User: What is the target?

Reply: It is LptE, a lipoprotein that helps Gram-negative bacteria assemble lipopolysaccharide in their outer membrane. The structures and binding effects discussed here are computed, not measured in a laboratory.

User: Here is the target sequence: MARPLPNCALVLTNEQESQRAATYTGGSRSAEYELTTVLNYTVEGQNDTVLLEDKLQVQKYYVYDGNNINGSGQEAVQVRQEMRRDLVQGMMVRLQQLTPVRLQDLQHKADERAKAEARALQEAQRIQDETPQQSPLEVPAP

And the starting minibinder, of 76 residues: ESLIKEIAEDLKELFKSLPSLGGIKVKVKKPKKSKSLIDALYIKFLAEEAAEEDDPKKKKYIIEKLREAISDYLNQ

Backbone model:
């Protein structure tokens, strides 16, 4: 089922980074933090309709070693690159799980919601058209 | 360059080489200016190490690394 997905767009909508302390070991000169990056995205179908909205999360540990400051700087570069790579790989996996049938179902559901909203708007307009208009600038004749 | 834009470019290149994903357009919606949390943590630890170091030579070395890290951070 590795057929190309039809006419859709991946929209990256937000990216957020956070951290929390994981472990302090080996005295005062080293620290370990769990880093989390969350990437929010949507998949859009026909007419720029949002078919699904989801998020992708990756986690990596960053270790600072005060006894190797230069190495700790290089590890920061490497961990940043690994998180970037992991997000790209995770996104690829998510998109490969989508099928044309699933996208067609999502598109149909979105189109049905749009039809229902259009009918509701038409009903609201009909009710409004039945309401007499009155200009605030006109004074009724005595 | 923000991480979200870098990921978008990586995905565009990757999709060119994958038959199942090659028709997907990649967009970025109003990306926020993104600062690297890892680089900020490295700077934080250097500052803490500099504050706690009593040896003038070691302190000077840590401060120099801190200056370099801040410069790199600001120029990205």
């Amino acid at each position: 089922m590795a057929r190309p997905l039809p006419n859709c767009a991946l929209v990256l909508t937000n990216e957020q980074e956070s951290q929390r302390a994981a472990t302090y070991t080996g005295g005062s000169r080293s620290a370990e933090y769990e880093l989390t990056t969350v990437l929010n995205y949507t998949v859009e179908g026909q007419n720029d309709t949002v078919l699904l909205e989801d998020k992708l999360q990756v986690q990596k540990y960053y270790v600072y070693d005060g006894n190797n400051i230069n190495g700790s700087g290089q590890e920061a570069v490497q961990v940043r690159q690994e998180m970037r790579r992991d997000l790209v790989q995770g996104m690829m996996v998510r998109l490969q799980q989508l099928t044309p049938v699933r996208l067609q179902d999502l598109q149909h559901k979105a189109d049905e919601r749009a039809k229902a909203e259009a009918r509701a708007l038409q009903e609201a307009q009909r009710i409004q058209d039945e309401t007499p208009q009155q200009s605030p600038l006109e004074v009724p004749a005595p | 360059e923000s991480l979200i834009k870098e990921i978008a470019e990586d995905l565009k290149e990757l999709f060119k080489s994958l038959p199942s994903l090659g028709g997907i357009k990649v967009k970025v919606k109003k990306p926020k200016k993104s600062k690297s949390l890892i680089d900020a943590l490295y700077i934080k630890f250097l500052a803490e190490e500099a504050a706690e170091e009593d040896d003038p030579k070691k302190k000077k070395y840590i401060i120099e690394k801190l200056r370099e890290a801040i410069s790199d951070y600001l120029n990205q």

Where does it sit?

Reply: The binder's first helix lies against a hydrophobic patch including target Val88, Met91 and Met92, and its strand pairs with the target backbone from Cys8 to Leu12. Its second helix covers target Tyr33, Tyr62 and Tyr64. Each mutant is compared with the template, meaning the best design so far.

User: True or false: the S20G mutant and the template are predicted to bind about equally.

Reply: True. Binder residue 20, in a loop, hydrogen-bonds to target Leu5 backbone to backbone. Glycine keeps that bond, which needs no side chain.

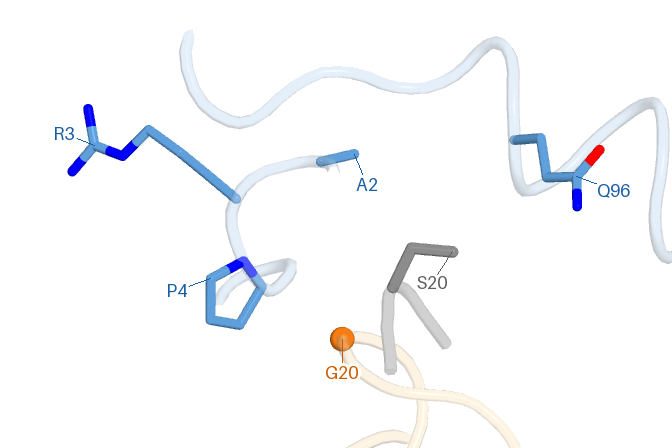
S20G near target Arg3 and Pro4, with the old side chain gray, the new one orange and target residues blue. Dashes in these pictures mark polar contacts in a single prediction; only those that persist from model to model count as bonds in the text.

User: How does S36D/Y42M change predicted binding?

Reply: It leaves it about as is. In a binder loop, Asp36 gains a salt bridge to target Arg80 but sits near the like charge of Glu17. In the second helix, Met42 keeps the tyrosine's contacts with target Tyr64 and Ser72, while losing Gly73 and a hydrogen bond to the Ile69 backbone.

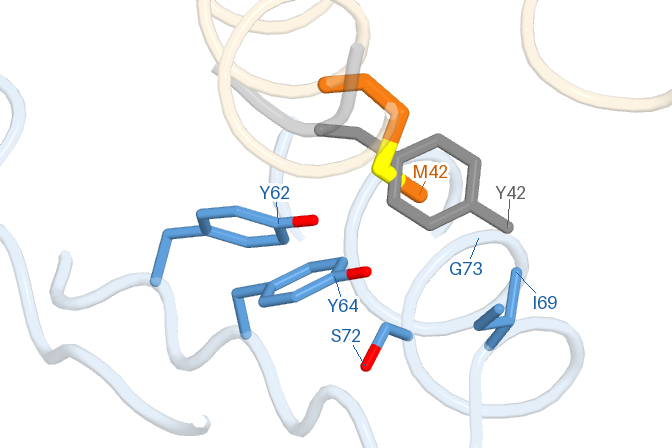
Y42M beside target Tyr64, Ile69, Ser72 and Gly73.

User: What does L37Y/L41Q/K44M do to binding?

Reply: It is predicted to weaken it. All three sit in the binder's second helix. Tyr37 makes backbone bonds to target Glu17 and Gln19, but Gln41 gives up the leucine's packing against target Gln19, Tyr33 and Tyr62, and Met44 finds no lasting partner. The lost packing may matter, though no edit is isolated.

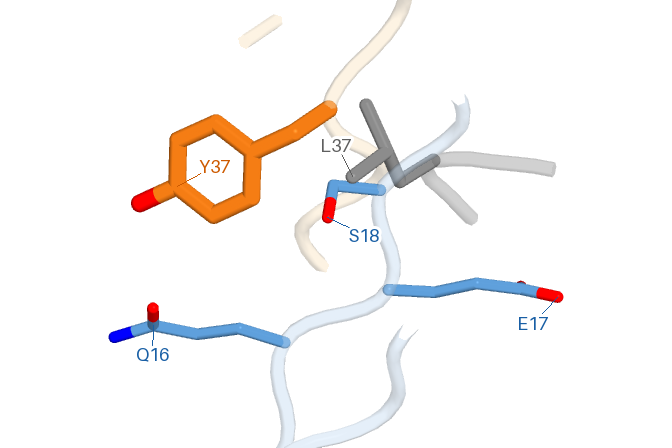
L37Y near target Gln16, Glu17 and Ser18, with the old binder laid onto the new pose.

User: What is the expected affinity change for L11R/K27Q?

Reply: A large decrease, with no reliable placement of the binder. In the template, binder Leu11 rests on target Val88 and Met91, while binder Lys27 pairs with the target strand. Forcing a charged arginine into that greasy patch is a plausible cause, but the glutamine could contribute.

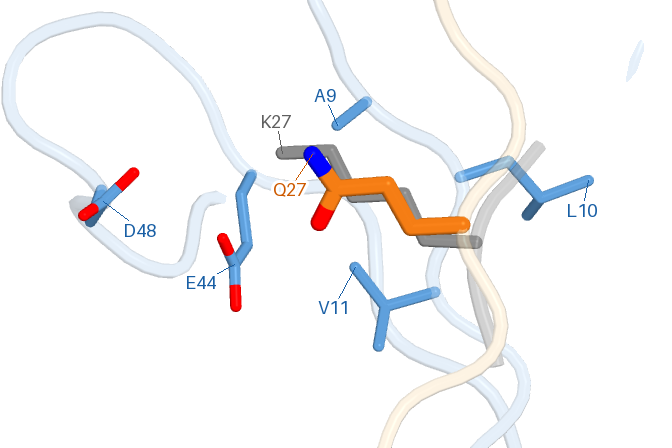
K27Q beside target Ala9, Leu10, Val11 and Asp48.

User: Would you expect E48K to loosen the binder's hold?

Reply: No, the predicted hold is essentially unchanged. Binder Glu48, in the second helix, has no steady partner. Lysine reaches target Tyr24 with a hydrogen bond, which may be worth little where water competes for it.

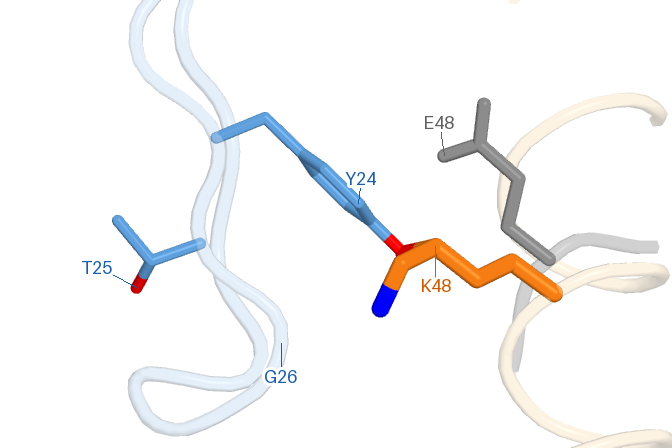
E48K near target Tyr24, Thr25 and Gly26.

User: Would L41N be worth keeping for binding purposes?

Reply: No, predicted binding declines. Binder Leu41 nestles against target Gln19, Tyr33 and Tyr62, whereas the shorter, polar asparagine makes no lasting contact. Binder Leu37 also loses its bond to target Glu17. This single edit suggests that leucine helps seat the second helix on the aromatic surface.

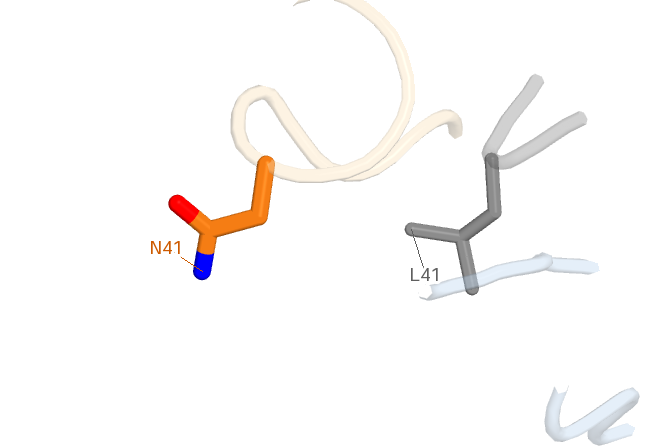
L41N with the old binder laid onto the new pose, and no target residue close enough to draw.

User: True or false: K35E/L41Q/Y42S is predicted to bind about as well as the template.

Reply: True. Binder Gln41 again loses the leucine's packing, and Ser42 abandons the tyrosine's contacts. However, Ser42 bonds to the backbone of target Ala21, and Glu35 in the binder loop makes a backbone bond with target Glu17. These may compensate, so losing Leu41 is not always costly.

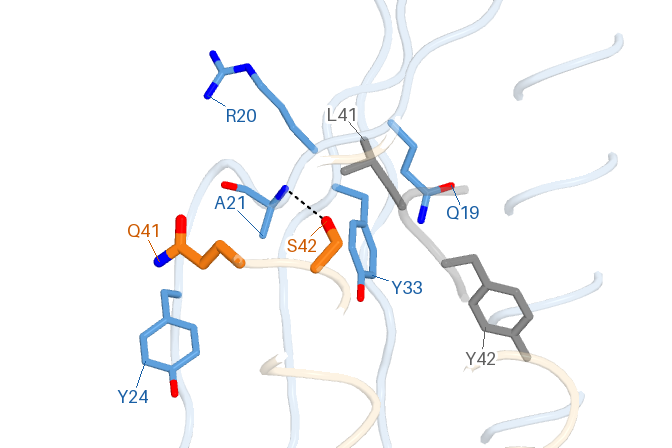
Y42S and L41Q near target Gln19, Ala21, Tyr24 and Tyr33, with the old binder laid onto the new pose.

User: Briefly, how does S36D alone change binding?

Reply: The prediction stays about level. Binder Ser36 only grazes target Glu17 and Arg80. Aspartate forms a salt bridge with Arg80 but approaches target Glu15 and Glu17, so attraction and repulsion may cancel.

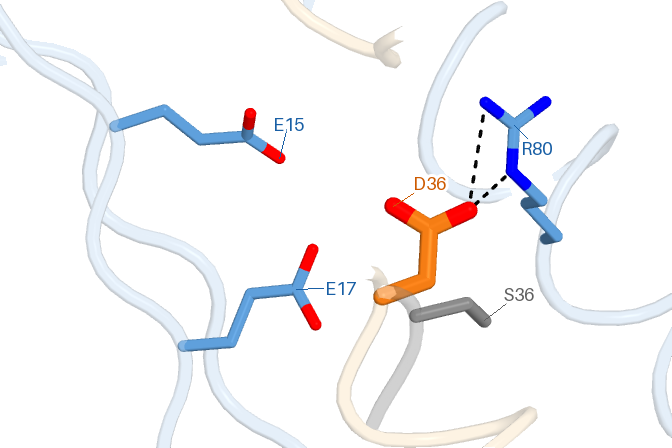
S36D among target Glu15, Glu17 and Arg80.

User: What does S36M do?

Reply: Nothing notable; predicted binding holds steady. Methionine leans against target Glu17 and Arg80 without adding a charge. Extra contact with these flexible polar side chains seems to earn little.

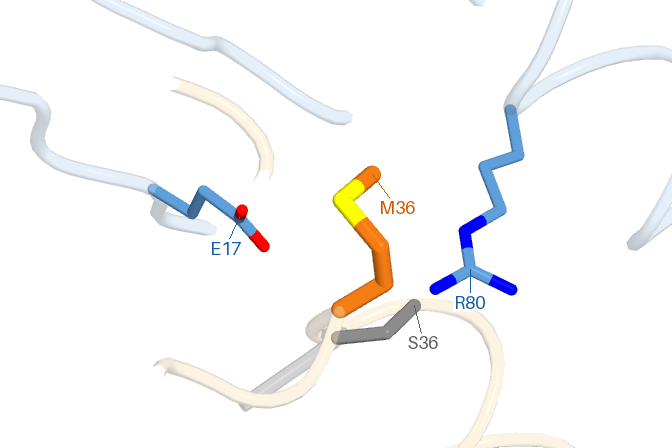
S36M beside target Glu17 and Arg80.

User: What affinity change is expected for L14M/S34V/E49K?

Reply: None to speak of. Binder Met14 preserves the first helix's contact with target Met92, and Val34, like the serine, just brushes target Glu15. Binder Lys49 replaces a salt bridge to target Arg29 with a like-charge encounter, but bonds to the Gly66 backbone. That bridge appears dispensable.

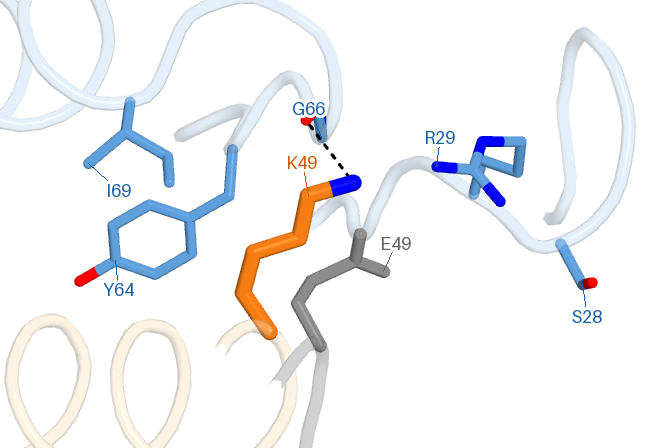
E49K near target Arg29, Tyr64 and Gly66.

User: Would you expect S20A/G22K/I38V to loosen the hold?

Reply: No, it is predicted to tighten it, and this mutant becomes the template. Binder Ala20 keeps the backbone bond to target Leu5, and Lys22, like the glycine, has no steady partner. In the second helix, the smaller Val38 retains target Leu35, Tyr62, Ala76 and Val79 and adds Arg80. Binder Leu11 and Phe15 also reach target Met92, but they do so in neutral mutants too, so the source of the gain is unclear.

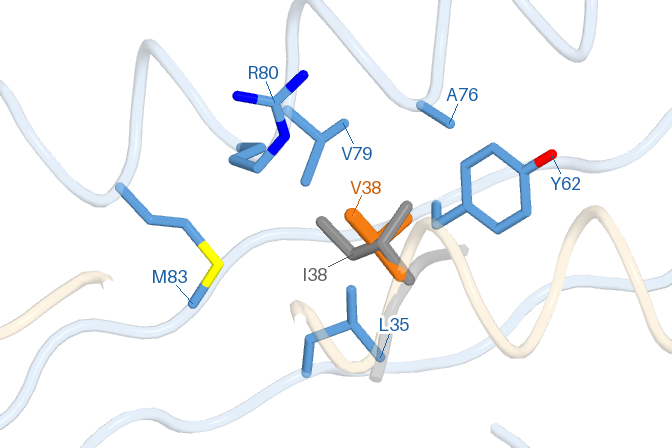
I38V among target Leu35, Tyr62, Ala76, Val79 and Arg80.

User: Would F45N be worth adopting?

Reply: Yes, predicted binding improves, and it joins the template. Binder Phe45, in the second helix, lies against target Ala31, Tyr33 and Tyr64. Asparagine keeps the Tyr64 contact and hydrogen-bonds to Tyr33, while binder Lys27 gains a salt bridge to target Asp48. Tyrosine offers a hydroxyl as well as a ring, which may explain why a small polar partner suits this spot.

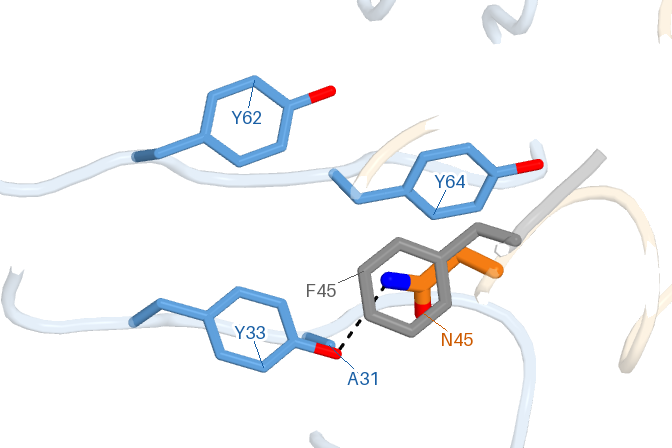
F45N beside target Ala31, Tyr33, Tyr62 and Tyr64.

User: True or false: E48D and the template are predicted to bind about equally.

Reply: True. Neither acid at binder position 48 holds a target contact. Binder Lys44 loses a hydrogen bond to target Tyr33, at no evident cost.

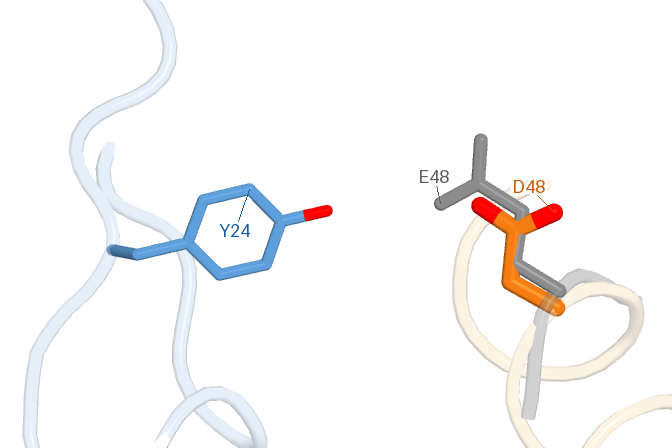
E48D near target Tyr24.

User: How does L21I/S36V change binding?

Reply: It erodes predicted binding severely, and the binder shifts position. Loop residue Ile21 keeps target Met92 but loses Leu95, while Val36 settles against target Glu17. Binder Lys27 loses its bridge to target Asp48. Both new side chains branch close to the backbone, which might strain their loops, but the contacts alone do not explain so large a drop.

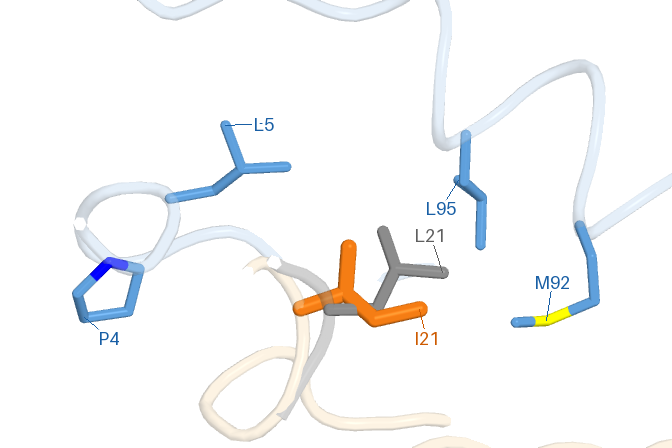
L21I near target Pro4, Leu5, Met92 and Leu95.

User: What does A8Y/K44W/K65T do to binding?

Reply: It is predicted to weaken it. Binder Tyr8 only skims target Leu12, as alanine does. Trp44 loses the lysine's hydrogen bond to target Tyr33, and Thr65, in the third helix, keeps target Ile69 but loses the bond to Asn70. Binder Leu11 also slips off target Val88 and Met92. The added rings find little to grip, though the blame cannot be assigned to one edit.

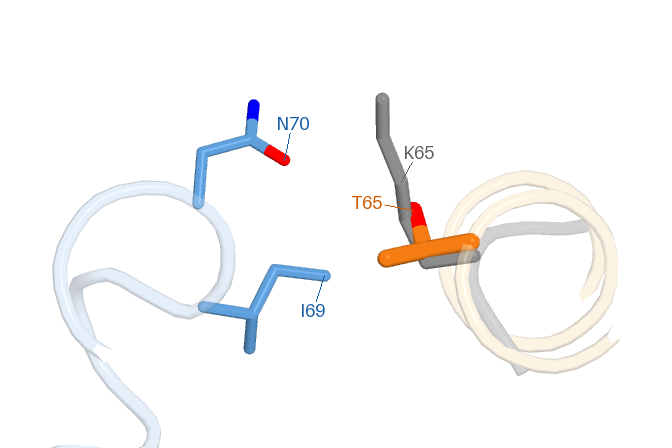
K65T beside target Ile69 and Asn70.

User: What is the expected affinity change for I4E/L11F/L21Q?

Reply: A decrease. Binder Glu4 loses the isoleucine's contacts with target Leu12, Asn14 and Leu39, and Gln21 retreats from target Met92 and Leu95. Phe11 reaches further, to target Leu10, Leu12 and Leu39, but binder Ile7 loses target Leu39, Leu87 and Val88. The ring may crowd its neighbor, and the polar replacements probably suit this oily surface poorly.

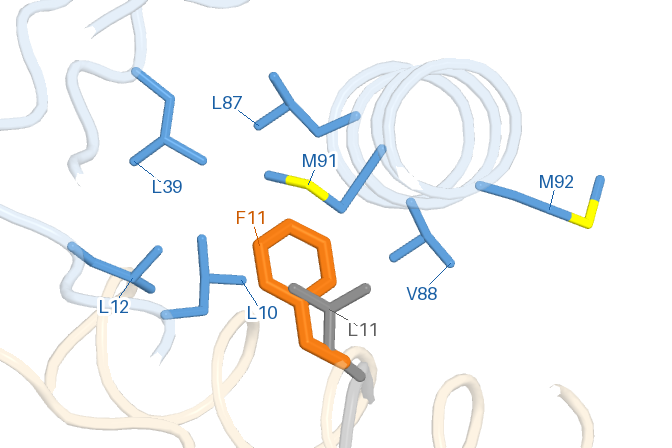
L11F among target Leu10, Leu12, Leu39, Val88 and Met91.

User: Would you expect D39Q/E49H to loosen the hold?

Reply: No, the modelled hold tightens, making this the template. In the second helix, Gln39 gives up the aspartate's salt bridge to target Arg80, which instead engages binder Glu6 and the backbone of Glu1. Binder His49 keeps the glutamate's hydrogen bond to target Tyr64 and its Gly66 contact, and adds Ile69. Either the freed arginine or the histidine's fit could account for the gain.

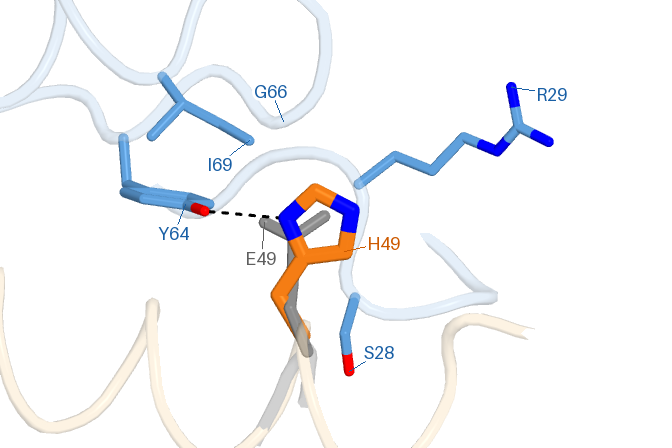
E49H near target Tyr64, Gly66 and Ile69.

User: Would L3Q/D10Q/K27L be worth keeping?

Reply: No, predicted binding falls sharply and the binder moves. In its first helix, Gln3 loses target Glu15 and Arg80, and Gln10 cannot keep the aspartate's salt bridge to target Arg84. The links from binder Glu1 and Glu6 to Arg80 vanish too. Binder Leu27 preserves the strand pairing, which points toward the helix edits without proving them responsible.

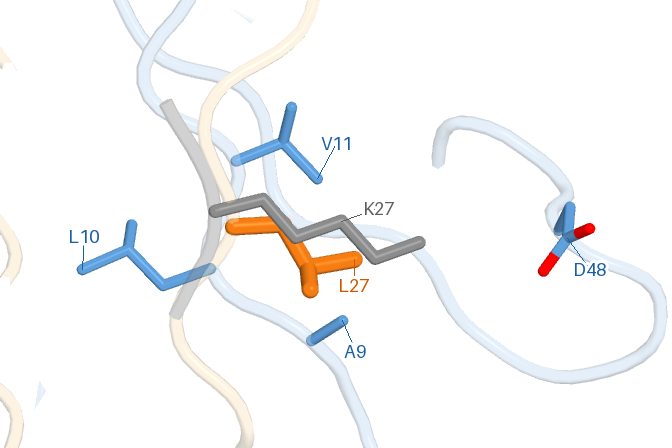
K27L beside target Ala9, Leu10, Val11 and Asp48.

User: Which design comes out best overall?

Reply: The one carrying S20A/G22K/I38V/D39Q/F45N/E49H, which is predicted to bind far better than the start, with a confidently modelled interface.

Its sequence is: ESLIKEIAEDLKELFKSLPALKGIKVKVKKPKKSKSLVQALYIKNLAEHAAEEDDPKKKKYIIEKLREAISDYLNQ

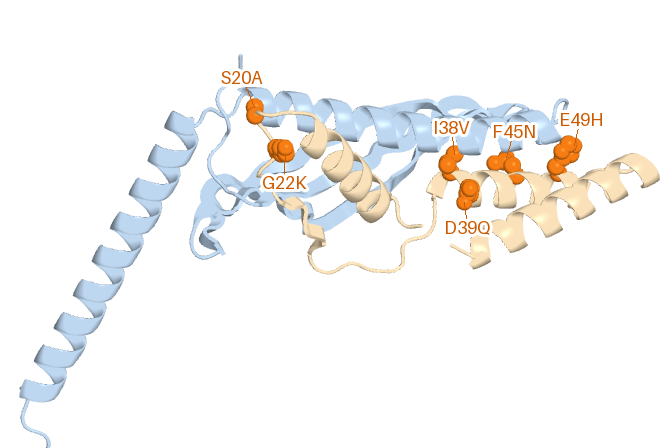
The final complex, with the target pale blue, the binder pale orange and side chains that differ from the start as orange spheres.

User: What does this target want from a binder?

Reply: The predictions favor aliphatic side chains at binder positions 3, 4, 7 and 11, with Phe15 and Leu21 extending the cover over the target's hydrophobic patch. They favor acids at binder 6 and 10, facing target Arg80 and Arg84, and a strand whose residues 25, 27 and 29 pair with the target backbone.

In the binder's second helix, the favored arrangement has Leu37, Val38 and Leu41 for packing, with Asn45 and His49 hydrogen-bonding to target Tyr33 and Tyr64. Only the asparagine's benefit is isolated. Binder position 48 is tolerant, as are 20 and 42 for the residues tried, and 36 accepts aspartate or methionine.

The predictions argue against asparagine at binder 41. More tentatively, since those edits come in groups, they disfavor charge at 4 or 11, replacing Leu21, adding bulky rings at 8 and 44, and removing Leu3 and Asp10 together.